# A helical minibinder against TrkA

The starting design is a 74-residue minibinder that lays its second and third helices against a largely helical surface of its target, the Trk system potassium uptake protein TrkA from the Terrabacteria group.

Target sequence: MRIIIVGCGRMGAGLALTLTQRGHDVTVIDRDPTAFAALGERFSGRIITGHGFDREVLRHAGITRTDGLAAVTSSDETNVVTARAARQFFRVPRVVARLYDPRKAEIYRRLGVLTISTTEWGVHRITELLSYSWFEPIVSLGSSVDIVDVEAPPALVGRSLASLTVPGEVHPVAVSRGGRCFLPTPETRLQAGDLVHIAVLTTSTGRLKALLGV

Starting design: MKEVIEEMRIVARIIGENPKDAKDLVEAETEKKNLMWFLRIFILEAADKLRKEGKSIDRVKRIGERVFKLIRES

Predicted complex (target, then binder):
């Protein structure tokens, strides 16, 4: 793919190095020529000093033949305007704007600008790691499978993990017991205080709740 | 800024955007130069669409001139 990255801060440099390692043709734009030092001496793409929403700079970067653009400067407004212009005037098929402040994200999304908030993503992940919600996913595997943690209900103590298994829908995958985590068998019996790690289809959470008696 | 919002609602309809989203954008953008740049993109999009449809762009040009004057003076 031919990709333009607008902004060569930490995220822009990381994207540029990762995408070139994957064999993409990358051009990086930044107004500050010293920012390109973050790419290192072995960066094989192109660098262009200039303003990311300057039409002449974008044409020099080859935007008319570009498959994707990422706008990842420190200015949310610059990122959104650059992304909108790339999509609407230059017909770039894949355009993403980084938002530092997500407060306007909904407005920009309604106006057709794909945005990502690195702060919001970090907040959600840290909240998960600090939280002990037995019925909320620890891990989501794509859009269709979640890993959830469930404390063994008293009514199920002494029963086998086969009683929590629905082939294709609900699968216990690990048990944490006494500070250790192990891979069970279908014959493994639940003990009081066990934490069961369960893979469940997102459409089958009701089935899991019924098995748990909740 | 009410007058800017009303003109930009007309522009939003031309480009196929929801007029409420244009209103929300005008109300949310607090820096004049960012607002002017965003609205310039919308005005140009509207003119491009009308030209491709074989329609006059005079109204959209007048809207643009008026909106940018109002923002500079506010």
């Amino acid at each position: 793919m031919r990709i333009i990255i607008v902004g060569c801060g930490r995220m822009g440099a990381g994207l540029a190095l990762t995408l070139t390692q994957r064999g993409h043709d990358v051009t990086v734009i930044d107004r500050d020529p010293t920012a390109f030092a973050a790419l290192g001496e072995r960066f094989s793409g192109r660098i262009i000093t200039g303003h990311g929403f300057d039409r002449e700079v974008l044409r020099h970067a080859g935007i008319t033949r570009t498959d994707g653009l990422a706008a990842v400067t420190s200015s949310d407004e610059t990122n959104v305007v650059t992304a909108r212009a790339a999509r609407q005037f230059f017909r770039v098929p894949r355009v993403v704007a980084r938002l530092y402040d997500p407060r306007k994200a909904e407005i920009y999304r309604r106006l057709g600008v794909l945005t990502i908030s690195t702060t919001e993503w970090g907040v959600h992940r840290i909240t998960e790691l600090l939280s002990y919600s037995w019925f909320e996913p620890i891990v989501s595997l794509g859009s269709s499978v979640d890993i959830v943690d469930v404390e063994a209900p008293p009514a199920l103590v002494g029963r086998s993990l086969a009683s929590l298994t629905v082939p294709g829908e609900v699968h216990p995958v690990a048990v944490s017991r006494g500070g250790r985590c192990f891979l069970p068998t279908p014959e493994t019996r639940l003990q009081a205080g066990d934490l069961v790690h369960i893979a469940v289809l997102t459409t089958s959470t009701g089935r899991l709740k019924a098995l748990l008696g909740v | 800024m009410k007058e800017v919002i009303e003109e930009m609602r007309i522009v939003a309809r031309i480009i196929g955007e929801n007029p409420k989203d244009a209103k929300d954008l005008v109300e949310a953008e607090t820096e004049k130069k960012n607002l002017m740049w965003f609205l310039r993109i919308f005005i140009l999009e509207a003119a491009d669409k009308l030209r491709k449809e074989g329609k006059s762009i005079d109204r959209v040009k007048r809207i643009g001139e008026r909106v940018f004057k109002l923002i500079r003076e506010s």

Binder helix 2 rests on target Ile107, Tyr108 and Leu111 and pairs its aspartates with target Arg110. Helix 3 runs from target Glu77 past Val81 and Arg84 to Phe89. All structures and effects described here come from computation, not from experiment. Every swap is in the binder, and each trial is built on and compared with the running best.

## Helix 3 and the neighbouring acidic residues

Q: Trial 1 is D24Q/I41F/K52W. Binder Asp24 touches target Ile107 and salt-bridges Arg110, binder Ile41 lies against target Val81 and Phe89, and binder Lys52 is near the like charge of target Arg91. What happens?

A: The variant is a poorer predicted binder, and no reliable pose emerges. Losing the salt bridge or crowding position 41 may outweigh any relief from repulsion, but the swaps cannot be separated.

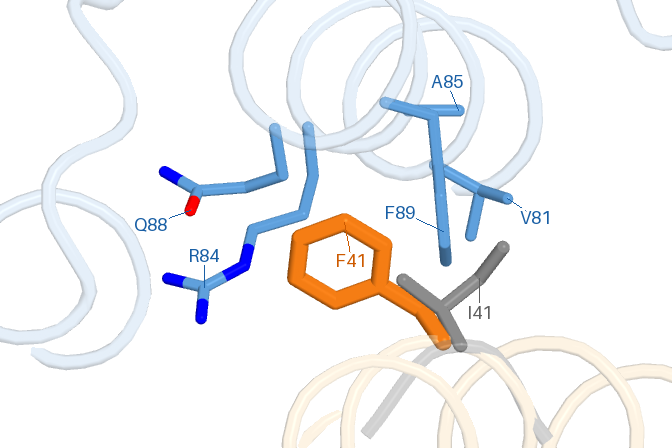
I41F, overlaid on the earlier pose near target Val81 and Phe89, with the old side chain gray, the new one orange and target residues blue. Each close-up shows one of several predicted models, with close polar atoms joined by dashes; only those that persist from model to model count as bonds in the text.

Q: Trial 2, D24W/E29A/I41V, changes binder Asp24 and Ile41 again. It also replaces binder Glu29, which sits near target Glu77, salt-bridges Lys104 and hydrogen-bonds to Tyr108. How does it fare?

A: It underperforms the start in silico. Its placement is uncertain, though removing acids that face a basic stretch of the target is a plausible cost.

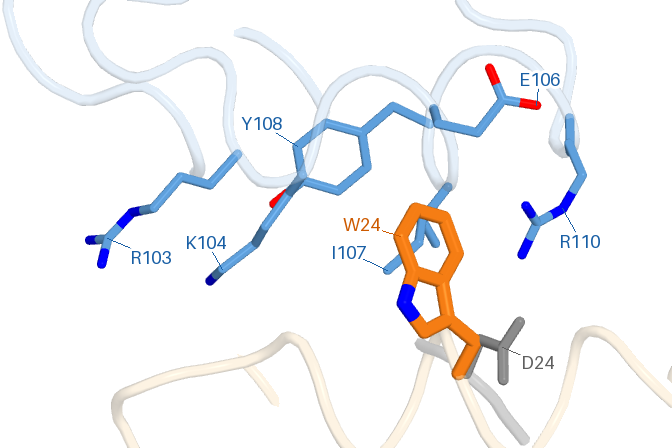
D24W, overlaid on the earlier pose near target Ile107 and Arg110.

Q: Trial 3 is W37L alone. Binder Trp37, on helix 3, leans on target Phe53. What does leucine do here?

A: It gives a far better predicted binder, which becomes the running best. Leu37 only grazes target Thr78 and Val81, while binder Ile41 gains target Ala85. Binder Glu17 shifts its packing from target Leu111 to Arg84, and binder Asp24 leaves target Ile107. The bulky indole probably kept helix 3 from settling.

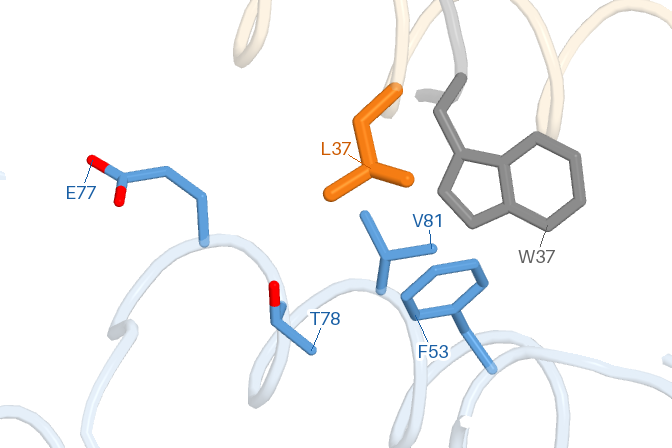
W37L among target Phe53, Thr78 and Val81.

Q: Trial 4 is N34H/L37V/F42W, all on helix 3. Binder Asn34 touches target Glu77, binder Leu37 skims target Thr78 and Val81, and binder Phe42 meets target Arg84 and Leu111. What is the effect?

A: The variant underperforms by a wide margin in silico, with no dependable pose. Tryptophan may be too large, and valine favors helices less than leucine does, but no single swap can be blamed.

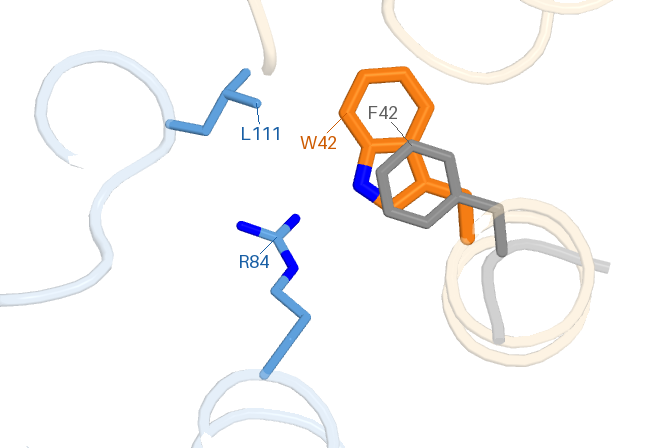
F42W beside target Arg84 and Leu111.

Q: Trial 5, L37F, puts a ring where binder Leu37 brushes target Thr78 and Val81. How does it compare?

A: This is a far poorer predicted binder, although Phe37 packs against target Phe53 and Val81. Both aromatics reach target Phe53 and both trail leucine, suggesting that a rigid ring here costs more in fit than it earns in contact.

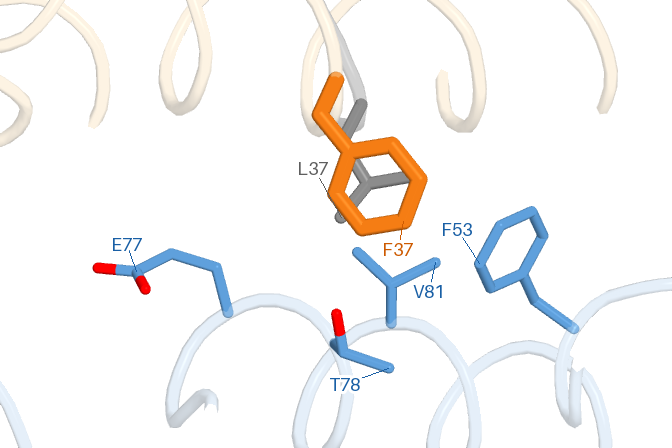
L37F with target Phe53 and Val81.

## Around target Tyr108 and Leu111

Q: Trial 6 is F38L. Binder Phe38, on helix 3, sits among target Glu77, Val80, Val81 and Tyr108. What follows?

A: The design underperforms in silico. Leu38 loses target Tyr108 but keeps the other partners, and packing shifts around binder Glu17 and Glu29. The lost tyrosine contact may be the cost.

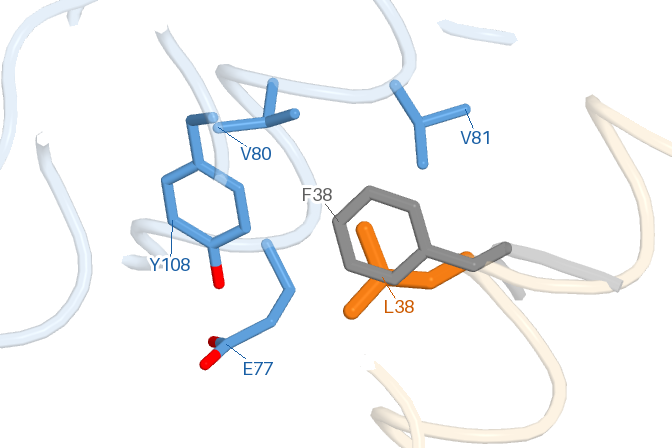
F38L among target Glu77, Val80, Val81 and Tyr108.

Q: Trial 7 is E17L/F38V/I41L. Besides binder Phe38, it replaces loop residue Glu17, which salt-bridges target Arg84, and binder Ile41, which touches target Val81, Ala85 and Phe89. How does it do?

A: A far poorer predicted binder results. Binder Leu17 meets target Leu111, binder Val38 meets target Glu77 and Tyr108, and binder Leu41 meets target Val81, Arg84 and Ala85. The missing salt bridge and rearranged helix 2 contacts could both contribute.

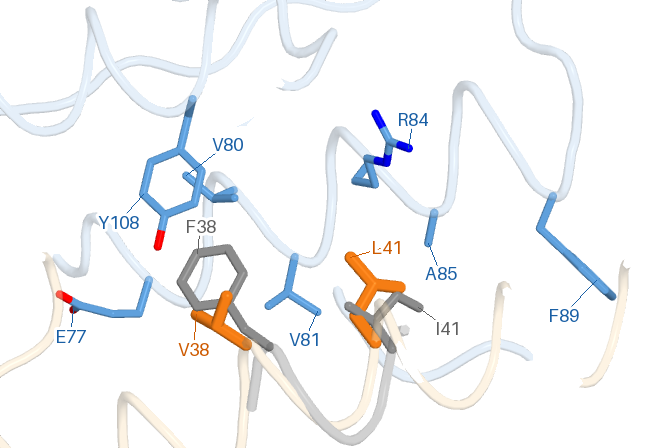
F38V and I41L facing target Glu77, Val81, Arg84 and Tyr108.

Q: Trial 8 is A12F/M36K/F38V. Binder Ala12, on helix 1, and Met36, on helix 3, have no lasting target contact, while binder Phe38 spans target Glu77, Val80, Val81 and Tyr108. What is the result?

A: The variant outperforms the running best in silico, and all three swaps carry forward. Binder Phe12 reaches target Leu111, as does binder Glu17. Binder Val38 holds target Glu77 and Tyr108, and binder Lys36 finds no partner. Added cover for the hydrophobic Leu111 may explain the gain, though no swap is isolated.

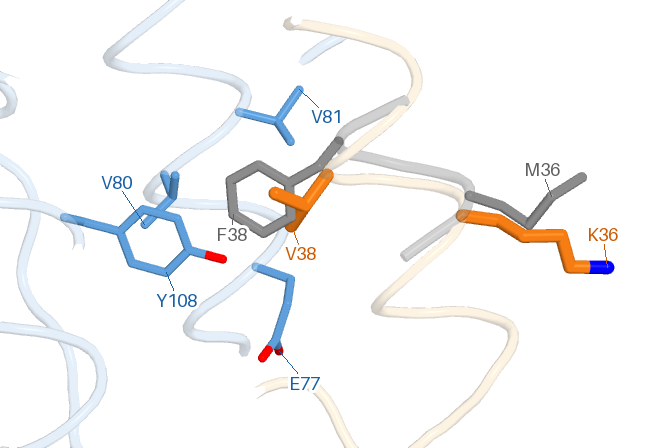
F38V and M36K, shown with target Glu77 and Tyr108.

Q: Trial 9 is V38I/F42Y/R66E. Binder Val38 touches target Glu77 and Tyr108, binder Phe42 rests on target Arg84, and binder Arg66, on helix 4, makes no steady contact. What happens?

A: It underperforms badly in silico. Binder Ile38 adds target Val80, binder Tyr42 stays on target Arg84, and binder Glu29 stops packing against target Lys104. These modest changes do not explain so large a drop.

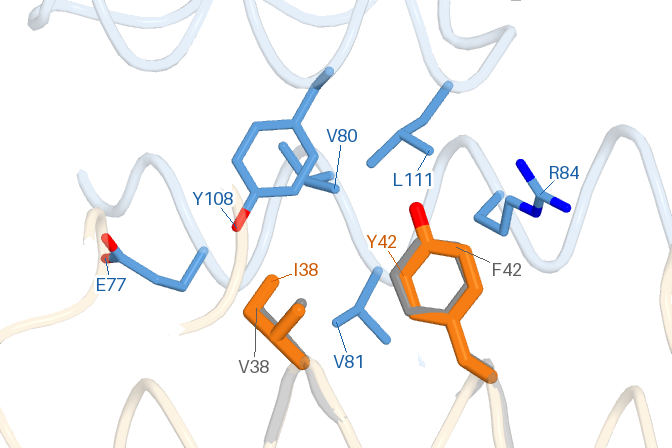
V38I and F42Y near target Val80, Arg84 and Tyr108.

## The salt bridges

Q: Trial 10 is E17L alone. Binder Glu17 salt-bridges target Arg84 and touches Leu111. How does leucine compare?

A: It makes a far poorer predicted binder, with no trustworthy pose. In this particular design, the loop's charge pair appears to be an important anchor.

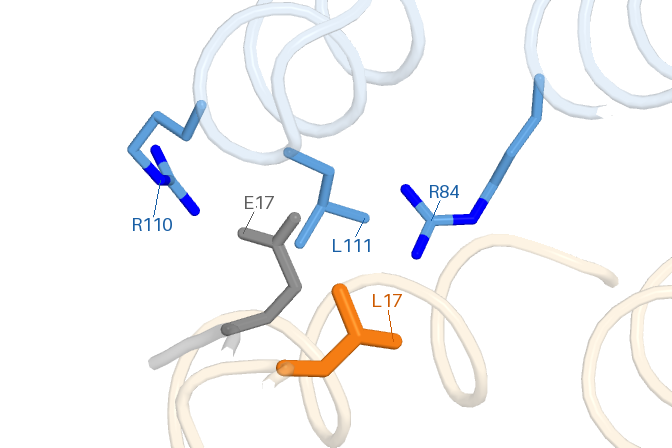
E17L near target Arg84 and Leu111.

Q: Trial 11 is D21Y. Binder Asp21, on helix 2, salt-bridges target Arg110 and touches Leu111. What does tyrosine do?

A: The variant performs about the same in silico and is not kept. Tyr21 lies against target Arg110 and Leu111, so ring packing may repay the lost charge pair.

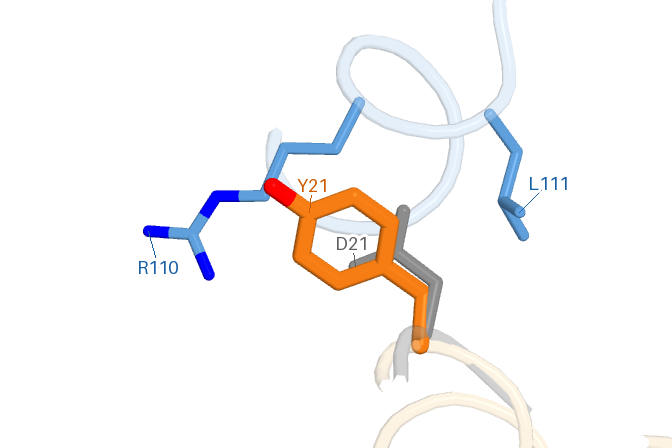
D21Y beside target Arg110 and Leu111.

Q: Trial 12 is E29Q/E45L/D48Y. Binder Glu29 bonds to target Lys104 and Tyr108, binder Glu45 salt-bridges target Arg84 and touches Gln88, and binder Asp48 meets target Phe89. What follows?

A: The design heavily underperforms in silico and cannot be placed with confidence. Neutralizing the partners of target Lys104 and Arg84 together is a likely cause.

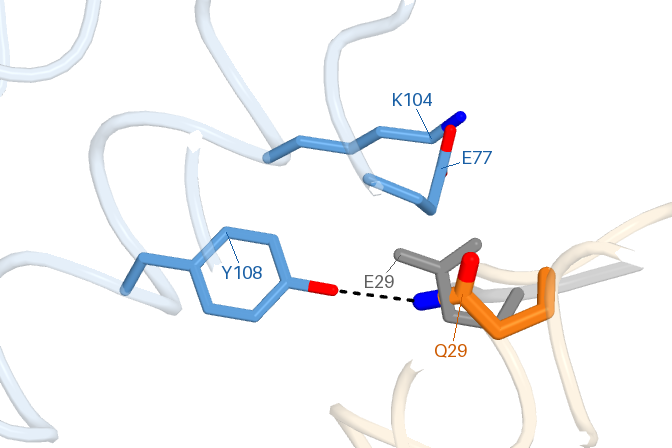
E29Q with target Glu77, Lys104 and Tyr108.

Q: Trial 13 is A22V/L39A/E45M. Binder Ala22 and Leu39 have no regular target partner, whereas binder Glu45, on helix 3, pairs with target Arg84. How does it fare?

A: It is a poorer predicted binder. Met45 packs against target Arg84, Gln88 and Phe89, while binder Ile41 loses target Phe89 and binder Phe42 loses target Arg84. Packing may not replace the charge here, although the other swaps could also disturb the binder's fold.

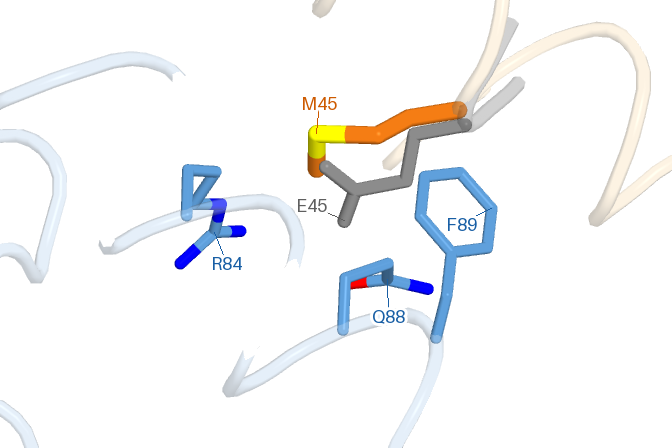
E45M facing target Arg84, Gln88 and Phe89.

## The nonpolar faces of helices 2 and 3

Q: Trial 14 is E17L/A28V/I41L. Binder Glu17 engages target Arg84 and Leu111, and binder Ile41 touches target Val81, Arg84 and Phe89. Binder Ala28, on helix 2, just reaches target Lys104 and Ile107. What is the outcome?

A: This better predicted binder becomes the running best. Val28 packs against target Arg103, Lys104 and Ile107, binder Leu17 and Leu25 meet target Leu111, and binder Leu41 trades target Phe89 for Ala85. Since E17L alone was costly, its companions apparently compensate, perhaps by seating helix 2 more firmly.

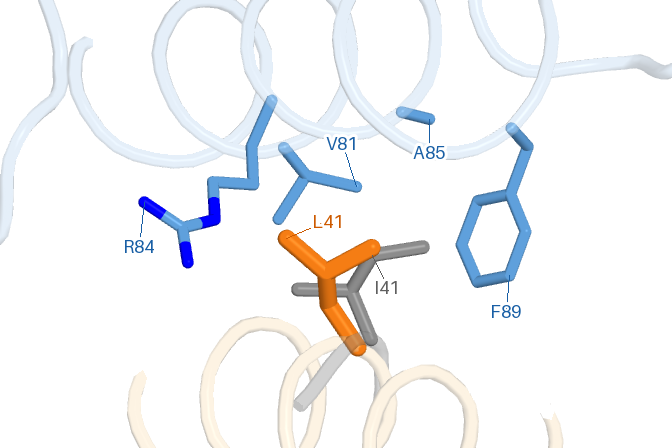
I41L among target Val81, Arg84, Ala85 and Phe89.

Q: Trial 15, L41I, reverses one of those swaps. Binder Leu41 lies on target Val81, Arg84 and Ala85. What happens?

A: The two designs are about level in silico, so Leu41 stays. Ile41 reaches target Phe89 instead of Ala85, seemingly an even trade. This variant differs from that of trial 10 only by A28V, which points to Val28 as the compensating residue.

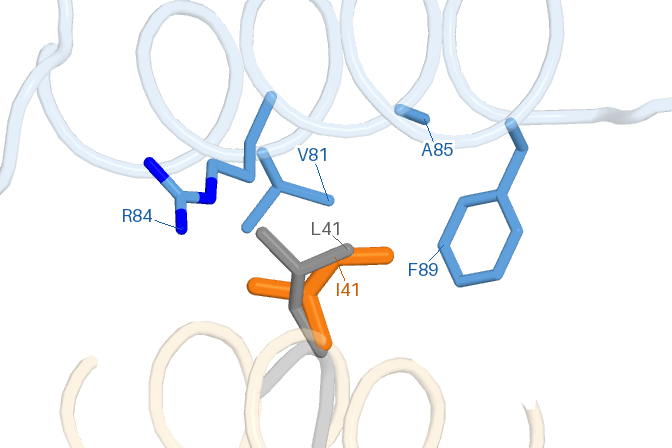
L41I with target Val81, Arg84, Ala85 and Phe89.

Q: Trial 16 is L25I/N34Y/D48I. Binder Leu25 touches target Tyr108 and Leu111, binder Asn34 hydrogen-bonds to target Glu77, and binder Asp48 rests on target Phe89. How does it compare?

A: It underperforms in silico. Binder Ile25 adds target Ile107, and binder Ile48 is joined on target Phe89 by more of helix 3. Binder Tyr34 still touches target Glu77 but lacks the hydrogen bond, a loss that may outweigh the extra packing.

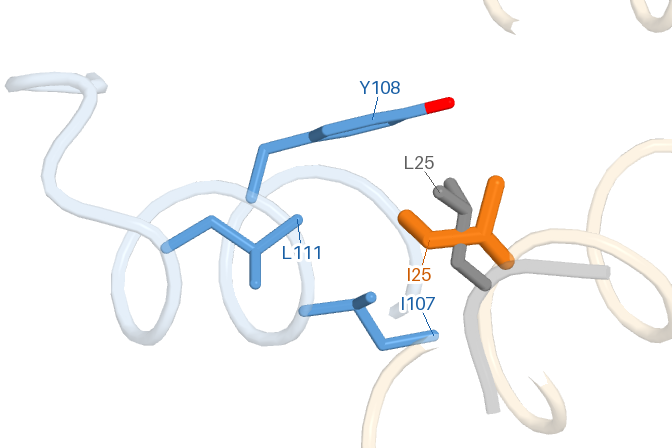
L25I beside target Ile107, Tyr108 and Leu111.

Q: Trial 17 is L25M/T30E/L37M. Binder Leu25 lies on target Tyr108 and Leu111, binder Thr30 is a loop residue without a steady partner, and binder Leu37 touches target Glu77 and Val81. What is the effect?

A: The variant is a comparable predicted binder, and the running best stands. The methionines keep the leucines' partners, and binder Glu30 salt-bridges target Arg103. That pair may add little, or the methionines' flexibility may offset it.

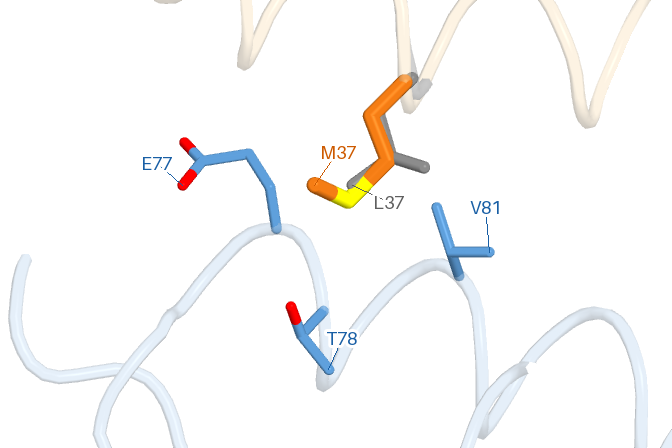
L37M near target Glu77, Thr78 and Val81.

## The whole interface

The overall best is the design from trial 14, carrying A12F/E17L/A28V/M36K/W37L/F38V/I41L. It is a far better predicted binder than the start, with a confidently modelled interface.

Final design: MKEVIEEMRIVFRIIGLNPKDAKDLVEVETEKKNLKLVLRLFILEAADKLRKEGKSIDRVKRIGERVFKLIRES

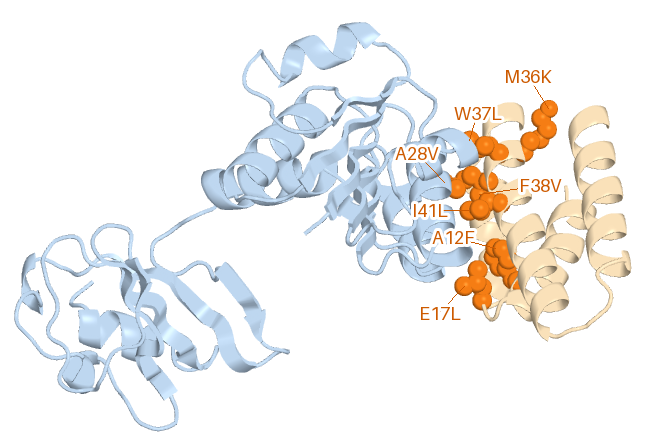
The final complex, with the target pale blue, the binder pale orange and side chains that differ from the start as orange spheres.

The predictions favor moderately sized aliphatic side chains along binder helix 3. These are leucine, or perhaps methionine, at 37 and leucine or isoleucine at 41, both against target Val81, plus a residue at 38 that reaches target Tyr108, as valine does. They also favor binder Val28 against target Arg103, Lys104 and Ile107, and nonpolar cover for target Leu111, supplied here by binder Phe12, Leu17 and Leu25.

Around this core, the favored designs keep polar partners: binder Asp24 for target Arg110, binder Glu29 for target Lys104 and Tyr108, binder Asn34 for target Glu77, and binder Glu45 for target Arg84. These were changed only in combinations, so their individual worth is less certain. Binder position 21 accepts aspartate or tyrosine.

The predictions disfavor an aromatic ring at binder position 37, leucine at 38, removing several interface acids at once, and replacing Glu17 with leucine unless Val28 is present. Extra contacts alone do not make a better predicted binder.